# Reading the interface between a minibinder and a DUF2249 protein

The target is a DUF2249 domain-containing protein from Bdellovibrionales: MKEFVIEAQKIEPMHRHSYIFESFDNLEGGDSLVIVNNHDPLPLLRQFGESRPNQFVDEYLEKGPNVWKLRLTKKKKEGCCGFCE

The starting design is a 93-residue minibinder: SGPADLVNEDEIEEIAKELFELIKELAEEDPKYEKLLELISEKDIKKLLEEALREIAKELGGKISKWDLFDVIIDPLVAFVEEQEAKEAAAAQ

Computed backbone of the complex, before any changes:
């Protein structure tokens, strides 16, 4: 399973979340994004919970104070692809 | 929500309240947000939201979530507090 790292501080705030969501949507099931931030990415996680319910698993890999890492793993769509490889 | 020209006053007030509550929740585990709460109020967030939404909505065509606004408005304020606290901690050595 692949893991992609996104350094949130390098993305313009106005486009940061849309870039991250686009990256997540392009993941295959079982792949992950790791969001690296200098602050708690709780707002992003709340947005994911509201817009992509039941589509991801979240895990904090590092909880500050200077570096925060949030892993978002895309769930496989079991009901949709019961016969897919 | 999807405003026609600008977000209305009720939407701005609701968003400001939600952002302020998020800061309180973050402050439970992170003293940087606790210090930020000492410096700003819900009314201050509302004022910053009004100013920012007028500019951001024009550029993005009015399509931005409240969670994006957190990064635009609150995140830089917290980063400033973090920098000051880091300098104070280093000086205390």
């Amino acid at each position: 399973m692949k893991e992609f790292v996104i350094e949130a501080q390098k993305i313009e705030p106005m486009h940061r979340h849309s870039y991250i969501f686009e990256s997540f949507d392009n993941l295959e099931g079982g792949d992950s994004l790791v969001i690296v931030n200098n602050h708690d990415p709780l707002p992003l996680l709340r947005q994911f919970g509201e817009s992509r319910p039941n589509q991801f698993v979240d895990e904090y890999l590092e909880k500050g104070p200077n570096v925060w890492k949030l892993r978002l793993t895309k769930k496989k769509k079991e009901g949709c692809c019961g016969f897919c490889e | 929500s999807g405003p026609a020209d600008l977000v209305n006053e009720d939407e701005i007030e609701e968003i400001a309240k939600e952002l302020f509550e998020l800061i309180k929740e973050l402050a439970e585990e992170d003293p940087k947000y606790e210090k930020l709460l000492e410096l700003i109020s819900e009314k201050d967030i509302k004022k910053l939201l009004e100013e920012a939404l007028r500019e951001i909505a024009k550029e993005l065509g009015g399509k931005i979530s409240k969670w994006d606004l957190f990064d635009v408005i609150i995140d830089p304020l917290v980063a400033f507090v973090e920098e000051q606290e880091a300098k104070e901690a280093a000086a205390a050595q």

The site spans helices, loops and strands of the target. It includes a stretch with P13, M14, R16 and H17, a loop with N38, H39 and D40, and a helix bearing L42, P43, R46, Q47 and E50. Target Q9, Y60, P65, N66 and W68 complete it.

All structures and binding effects here come from computation, not measurement. Each trial makes substitutions in the best binder so far, called the template, and is compared with it.

## The binder's fourth helix and the region around its first

Q: If we introduce D71H in helix 4, should we expect the binder to improve?

A: No, expect a decline. Neither version can be placed reliably on the target, so contacts cannot tell us why.

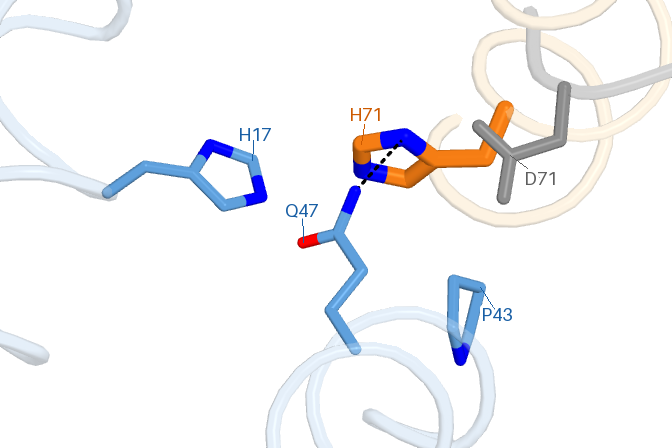
D71H near target H17, P43 and Q47, with the old binder laid onto the new pose, the old side chain gray, the new one orange and target residues blue. Only one of the repeated predictions is pictured each time, with dashes for its possible hydrogen bonds; the discussion ignores those that don't recur across predictions.

Q: What is the verdict on L22R in helix 1 with D71E: help, hindrance or neither?

A: A predicted hindrance. The pair adds a positive charge and lengthens an acid, and the binding arrangement stays uncertain.

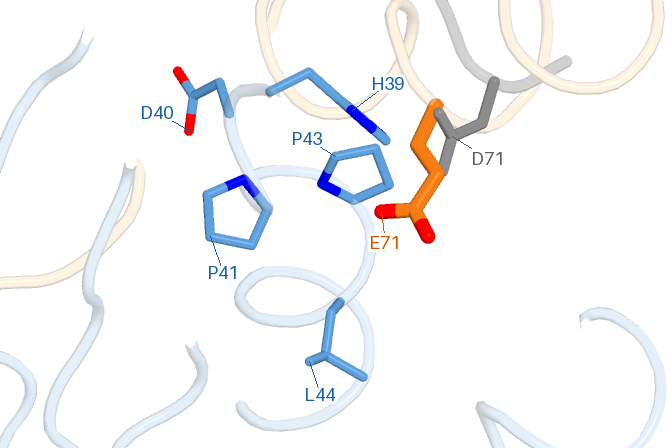
D71E near target H39, D40, P43 and L44, with the old binder overlaid on the new pose.

Q: Do L22D and E29R, both in helix 1, undermine the template?

A: Yes, they are predicted to. A hydrophobic residue becomes acidic and an acid becomes basic, but there is no dependable complex to interpret.

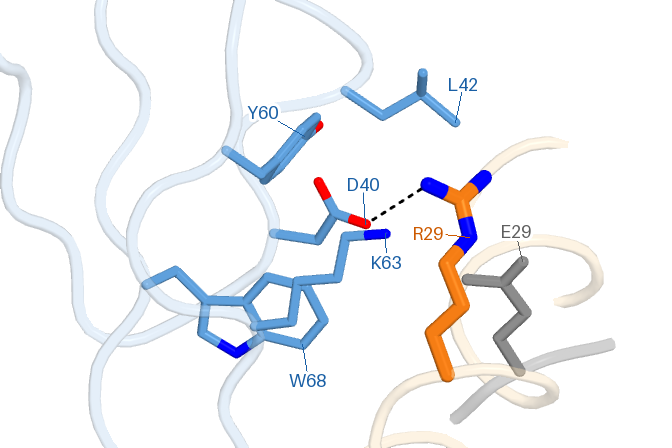
E29R near target D40, L42, Y60, K63 and W68.

Q: Should K32Y in helix 2 with W67K in helix 4 improve the binder?

A: No, a decline is expected. One position gains an aromatic ring and the other loses one, again without a trustworthy placement.

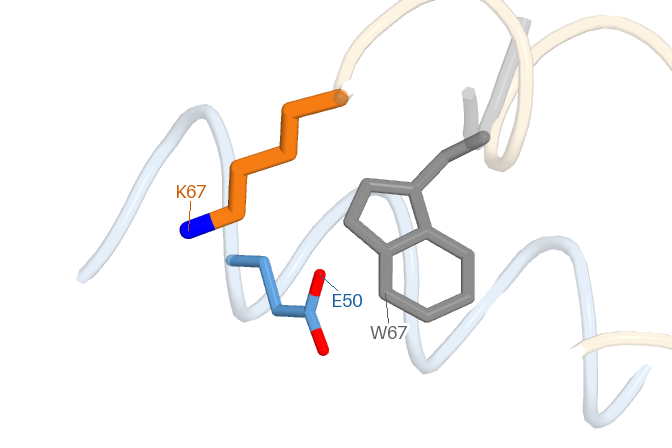
W67K near target E50, with the old binder overlaid on the new pose.

Q: Do the loop substitution D30T and W67Q help, hinder or do neither?

A: They hinder, by prediction. Both new side chains are polar and uncharged, and their contacts are unresolved. The starting design remains the template.

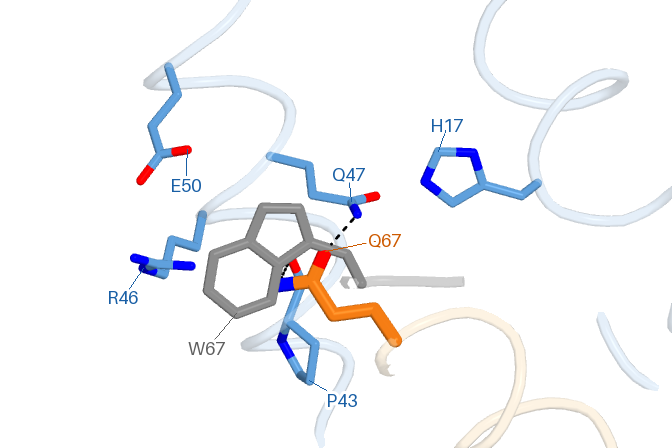
W67Q near target H17, P43, R46, Q47 and E50.

Q: Does E29R with Y33F in helix 2 set the template back?

A: No, it brings a large predicted gain, and both substitutions enter the template. The binder now has a well-defined position. Its R29 forms a salt bridge with target D40, lies against target L42 and hydrogen-bonds to target Y60. Binder F33 rests on target H39.

Arginine plausibly suits an acidic patch that would repel glutamate, while phenylalanine offers a ring with no hydroxyl to bury. Neither earns sole credit, and E29R brings no gain when paired with L22D.

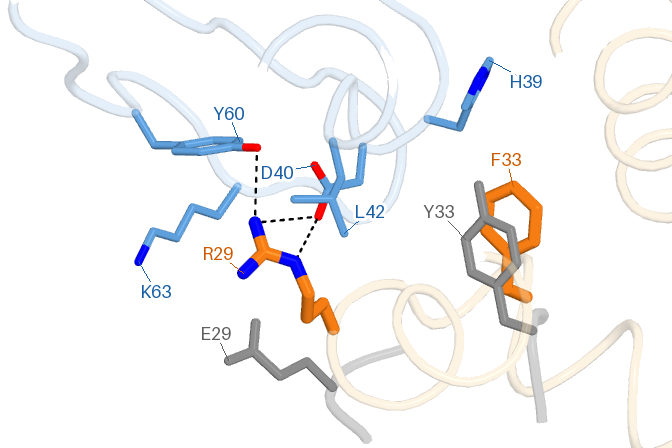
E29R and Y33F with target H39, D40, L42, Y60 and K63.

## Along helix 4 and the loop before it

Q: If we introduce I64V in the loop, should we expect an improvement?

A: No, expect no meaningful change. Both side chains touch target M14, so the extra carbon seems dispensable. Binder D30 loses its contact with target H39, and the template keeps I64.

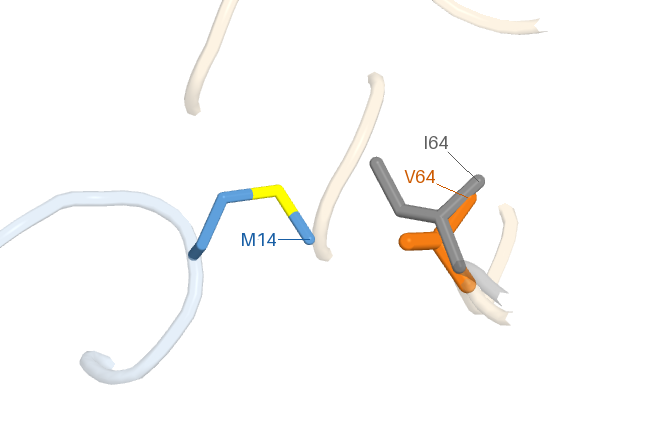
I64V beside target M14.

Q: Are R29K and W67Y a help, a hindrance or neither?

A: Neither, as modelled, so the template stands. Binder K29 only grazes target D40 and W68, giving up arginine's salt bridge and hydrogen bond. Binder Y67 retains tryptophan's packing against target H17, P43, Q47 and E50, loses target R46, and adds a hydrogen bond to target E50. A gain may offset a loss, or both changes may be tolerated.

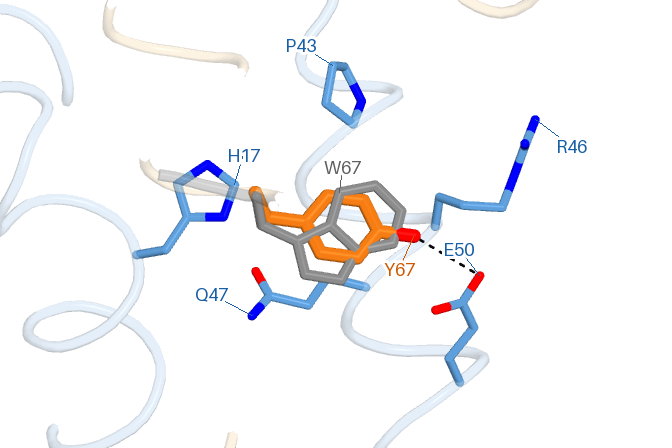
W67Y with target H17, P43, R46, Q47 and E50.

Q: Do I64W and D75W undermine what the template does well?

A: Yes, predicted binding falls sharply. Binder position 64 lets go of target M14. In helix 4, position 75 trades its salt bridge with target R16 for packing against target N38 and H39.

Contacts shift elsewhere too: binder E59 reaches target M14, while binder D30 stops packing against target H39 and D40. The lost charge pair and the bulk of two tryptophans are both plausible causes.

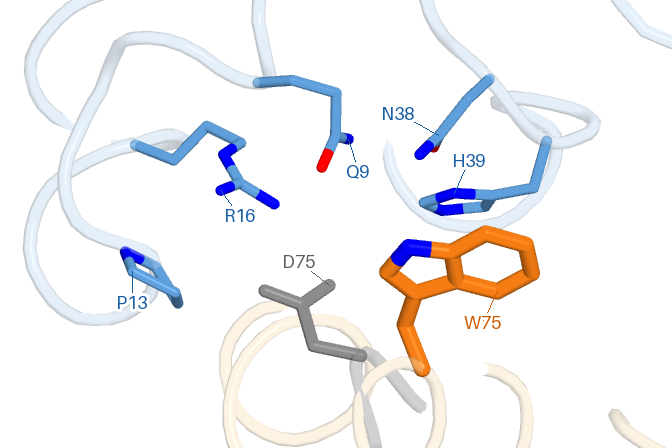
D75W with target Q9, P13, R16, N38 and H39.

Q: Should we expect A4E, near the binder's N-terminus, and D71E to improve things?

A: No, expect much the same, and neither is kept. Binder position 4 has no lasting target contact in either form. At binder position 71, either acid lies against target P13 and H17, forms a salt bridge with target R16 and hydrogen-bonds to that same histidine. The carboxylate appears to work at either length.

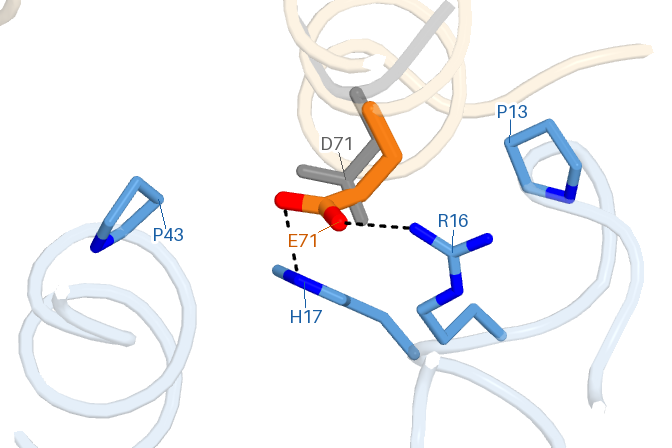
D71E with target P13, R16, H17 and P43.

## Around the target's H39 loop

Q: What is the verdict on L26I in helix 1 with F33Y?

A: A large predicted hindrance, which the contacts do not explain. Binder position 26 still meets target D40, L42 and P43, and position 33 still meets target H39. The restored hydroxyl may be costly to bury, or isoleucine's branching may fit the helix poorly. This trial cannot separate the two.

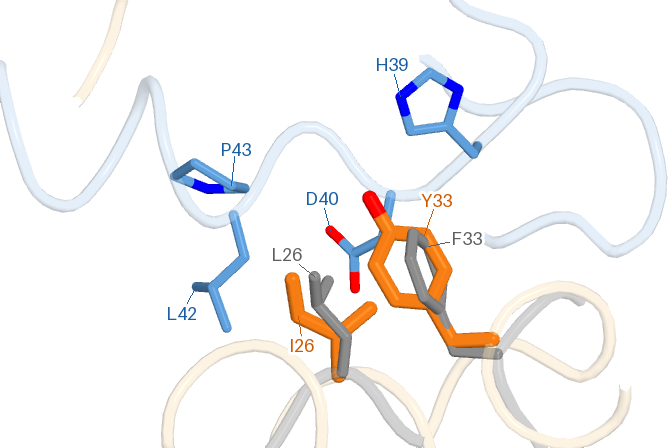
L26I and F33Y with target H39, D40, L42 and P43.

Q: Does V78N in helix 4 undermine the template?

A: Yes, computed binding weakens. Asparagine still touches target H39, but binder E82 loses its hydrogen bond to target N38, and binder D30 parts from target H39. A new hydrogen bond from binder K32 to the backbone of target N38 does not make up the difference. Nonpolar valine probably suits this packing role better.

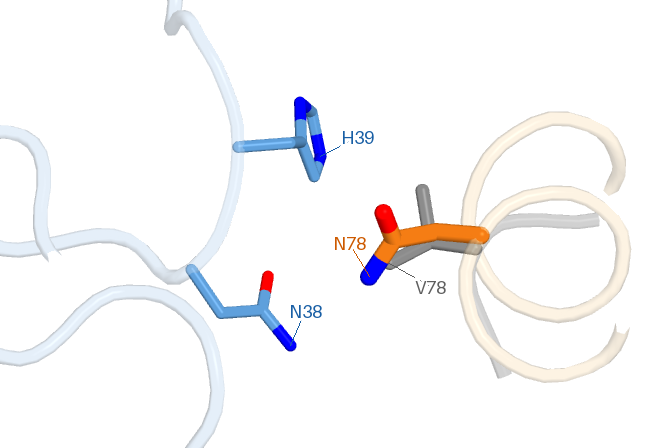
V78N beside target N38 and H39.

## The binder's periphery and the contacts at target M14 and D40

Q: If we introduce E11N in an early binder loop, should we expect an improvement?

A: Yes, improvement is expected, and N11 joins the template. Neither residue holds a steady contact with the target, and the only contact change is that binder L26 leaves target P43. Removing a negative charge may act indirectly, but the contacts leave the gain unexplained.

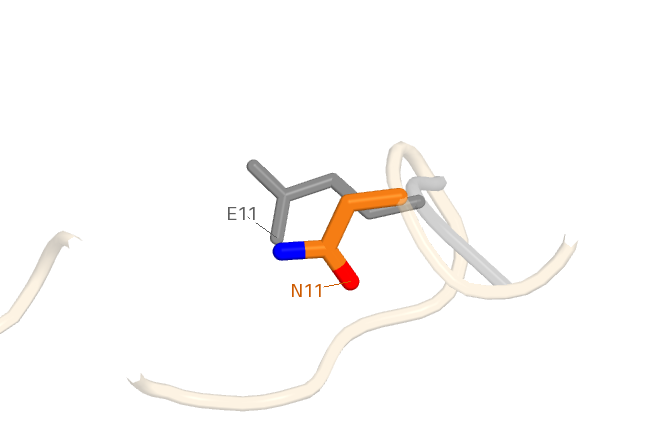
E11N, with no target residue close enough to draw.

Q: Is L60H in helix 3 a help, a hindrance or neither?

A: A predicted hindrance. Leucine sits against target M14, whereas the more polar histidine finds no stable partner here. Binder W67 also loses target E50, although binder L26 and F70 pick up target P43 and binder D75 picks up target P13. Losing the methionine contact may account for the decline.

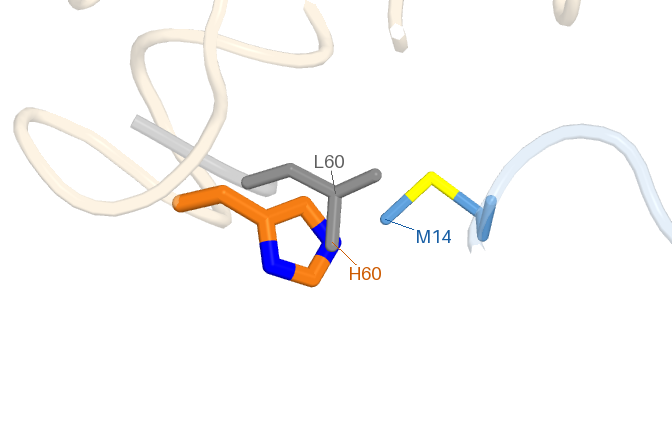
L60H near target M14.

Q: Do R29L and F33K undermine the template's strengths?

A: Yes, the predicted loss is large. Binder L29 cannot make arginine's salt bridge or hydrogen bond and only brushes target D40 and L42. Binder K33 replaces ring packing on target H39 with glancing contacts to target N38, H39 and P65. Binder D30 also loses its packing and backbone hydrogen bond with target D40. Together, the substitutions seem to loosen the hold on this loop.

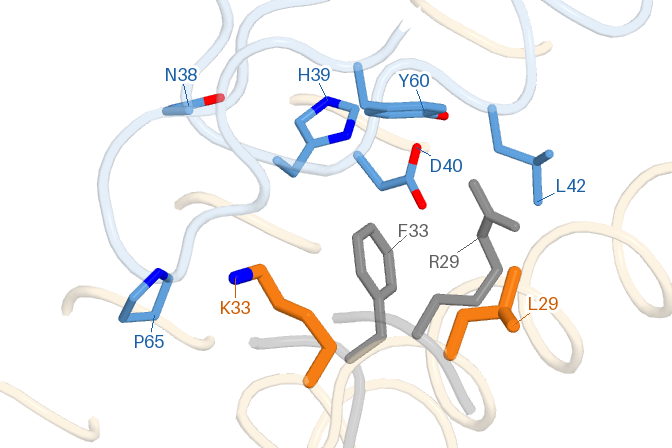
R29L and F33K with target N38, H39, D40, L42, Y60 and P65.

Q: Should I45L with L60H, both in helix 3, improve the binder?

A: No, expect no meaningful change, so the template stays. Binder position 45 makes no steady target contact either way, but binder H60 now keeps the contact with target M14. Since L60H alone fares worse, I45L may compensate by adjusting how the helix sits.

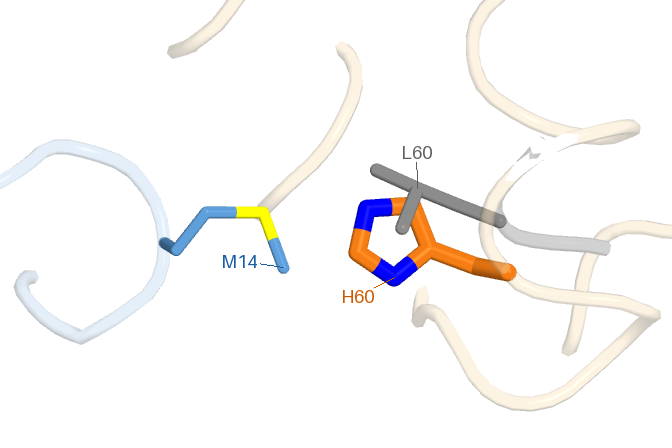
L60H, made alongside I45L, with target M14.

## What this target wants

The best design overall carries E11N, E29R and Y33F. It has a confidently modelled interface and is predicted to bind far better than the start.

Its sequence is: SGPADLVNEDNIEEIAKELFELIKELAERDPKFEKLLELISEKDIKKLLEEALREIAKELGGKISKWDLFDVIIDPLVAFVEEQEAKEAAAAQ

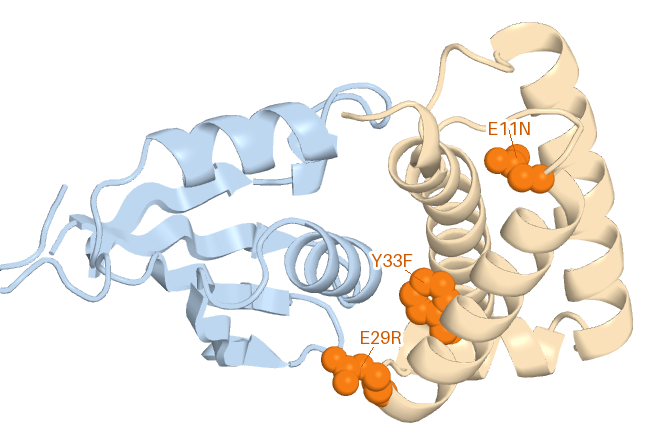
The final complex, with the target pale blue, the binder pale orange and side chains that differ from the start as orange spheres.

The predictions favor a binder that surrounds target H39, D40 and L42. Binder R29 pairs with the acid, though lysine is tolerated alongside W67Y. Nonpolar binder residues F33, I74 and V78 meet the histidine, and binder L22 and L26 cover the leucine. Polar links add to this patch, from binder E25, D30, K32 and E82 to target R46, D40, N66 and N38, respectively.

Along binder helix 4, they favor an aromatic ring at 67 against the target helix bearing P43 and E50, and acids at 71 and 75 facing target R16. Target M14 suits modest hydrophobic side chains, supplied by binder L60, V72 and either isoleucine or valine at 64. Away from the interface, asparagine is preferred to glutamate at binder position 11.

The predictions argue against V78N and against L60H on its own. They most strongly disfavor three pairs, whose members may not be equally to blame: I64W with D75W, L26I with F33Y, and R29L with F33K.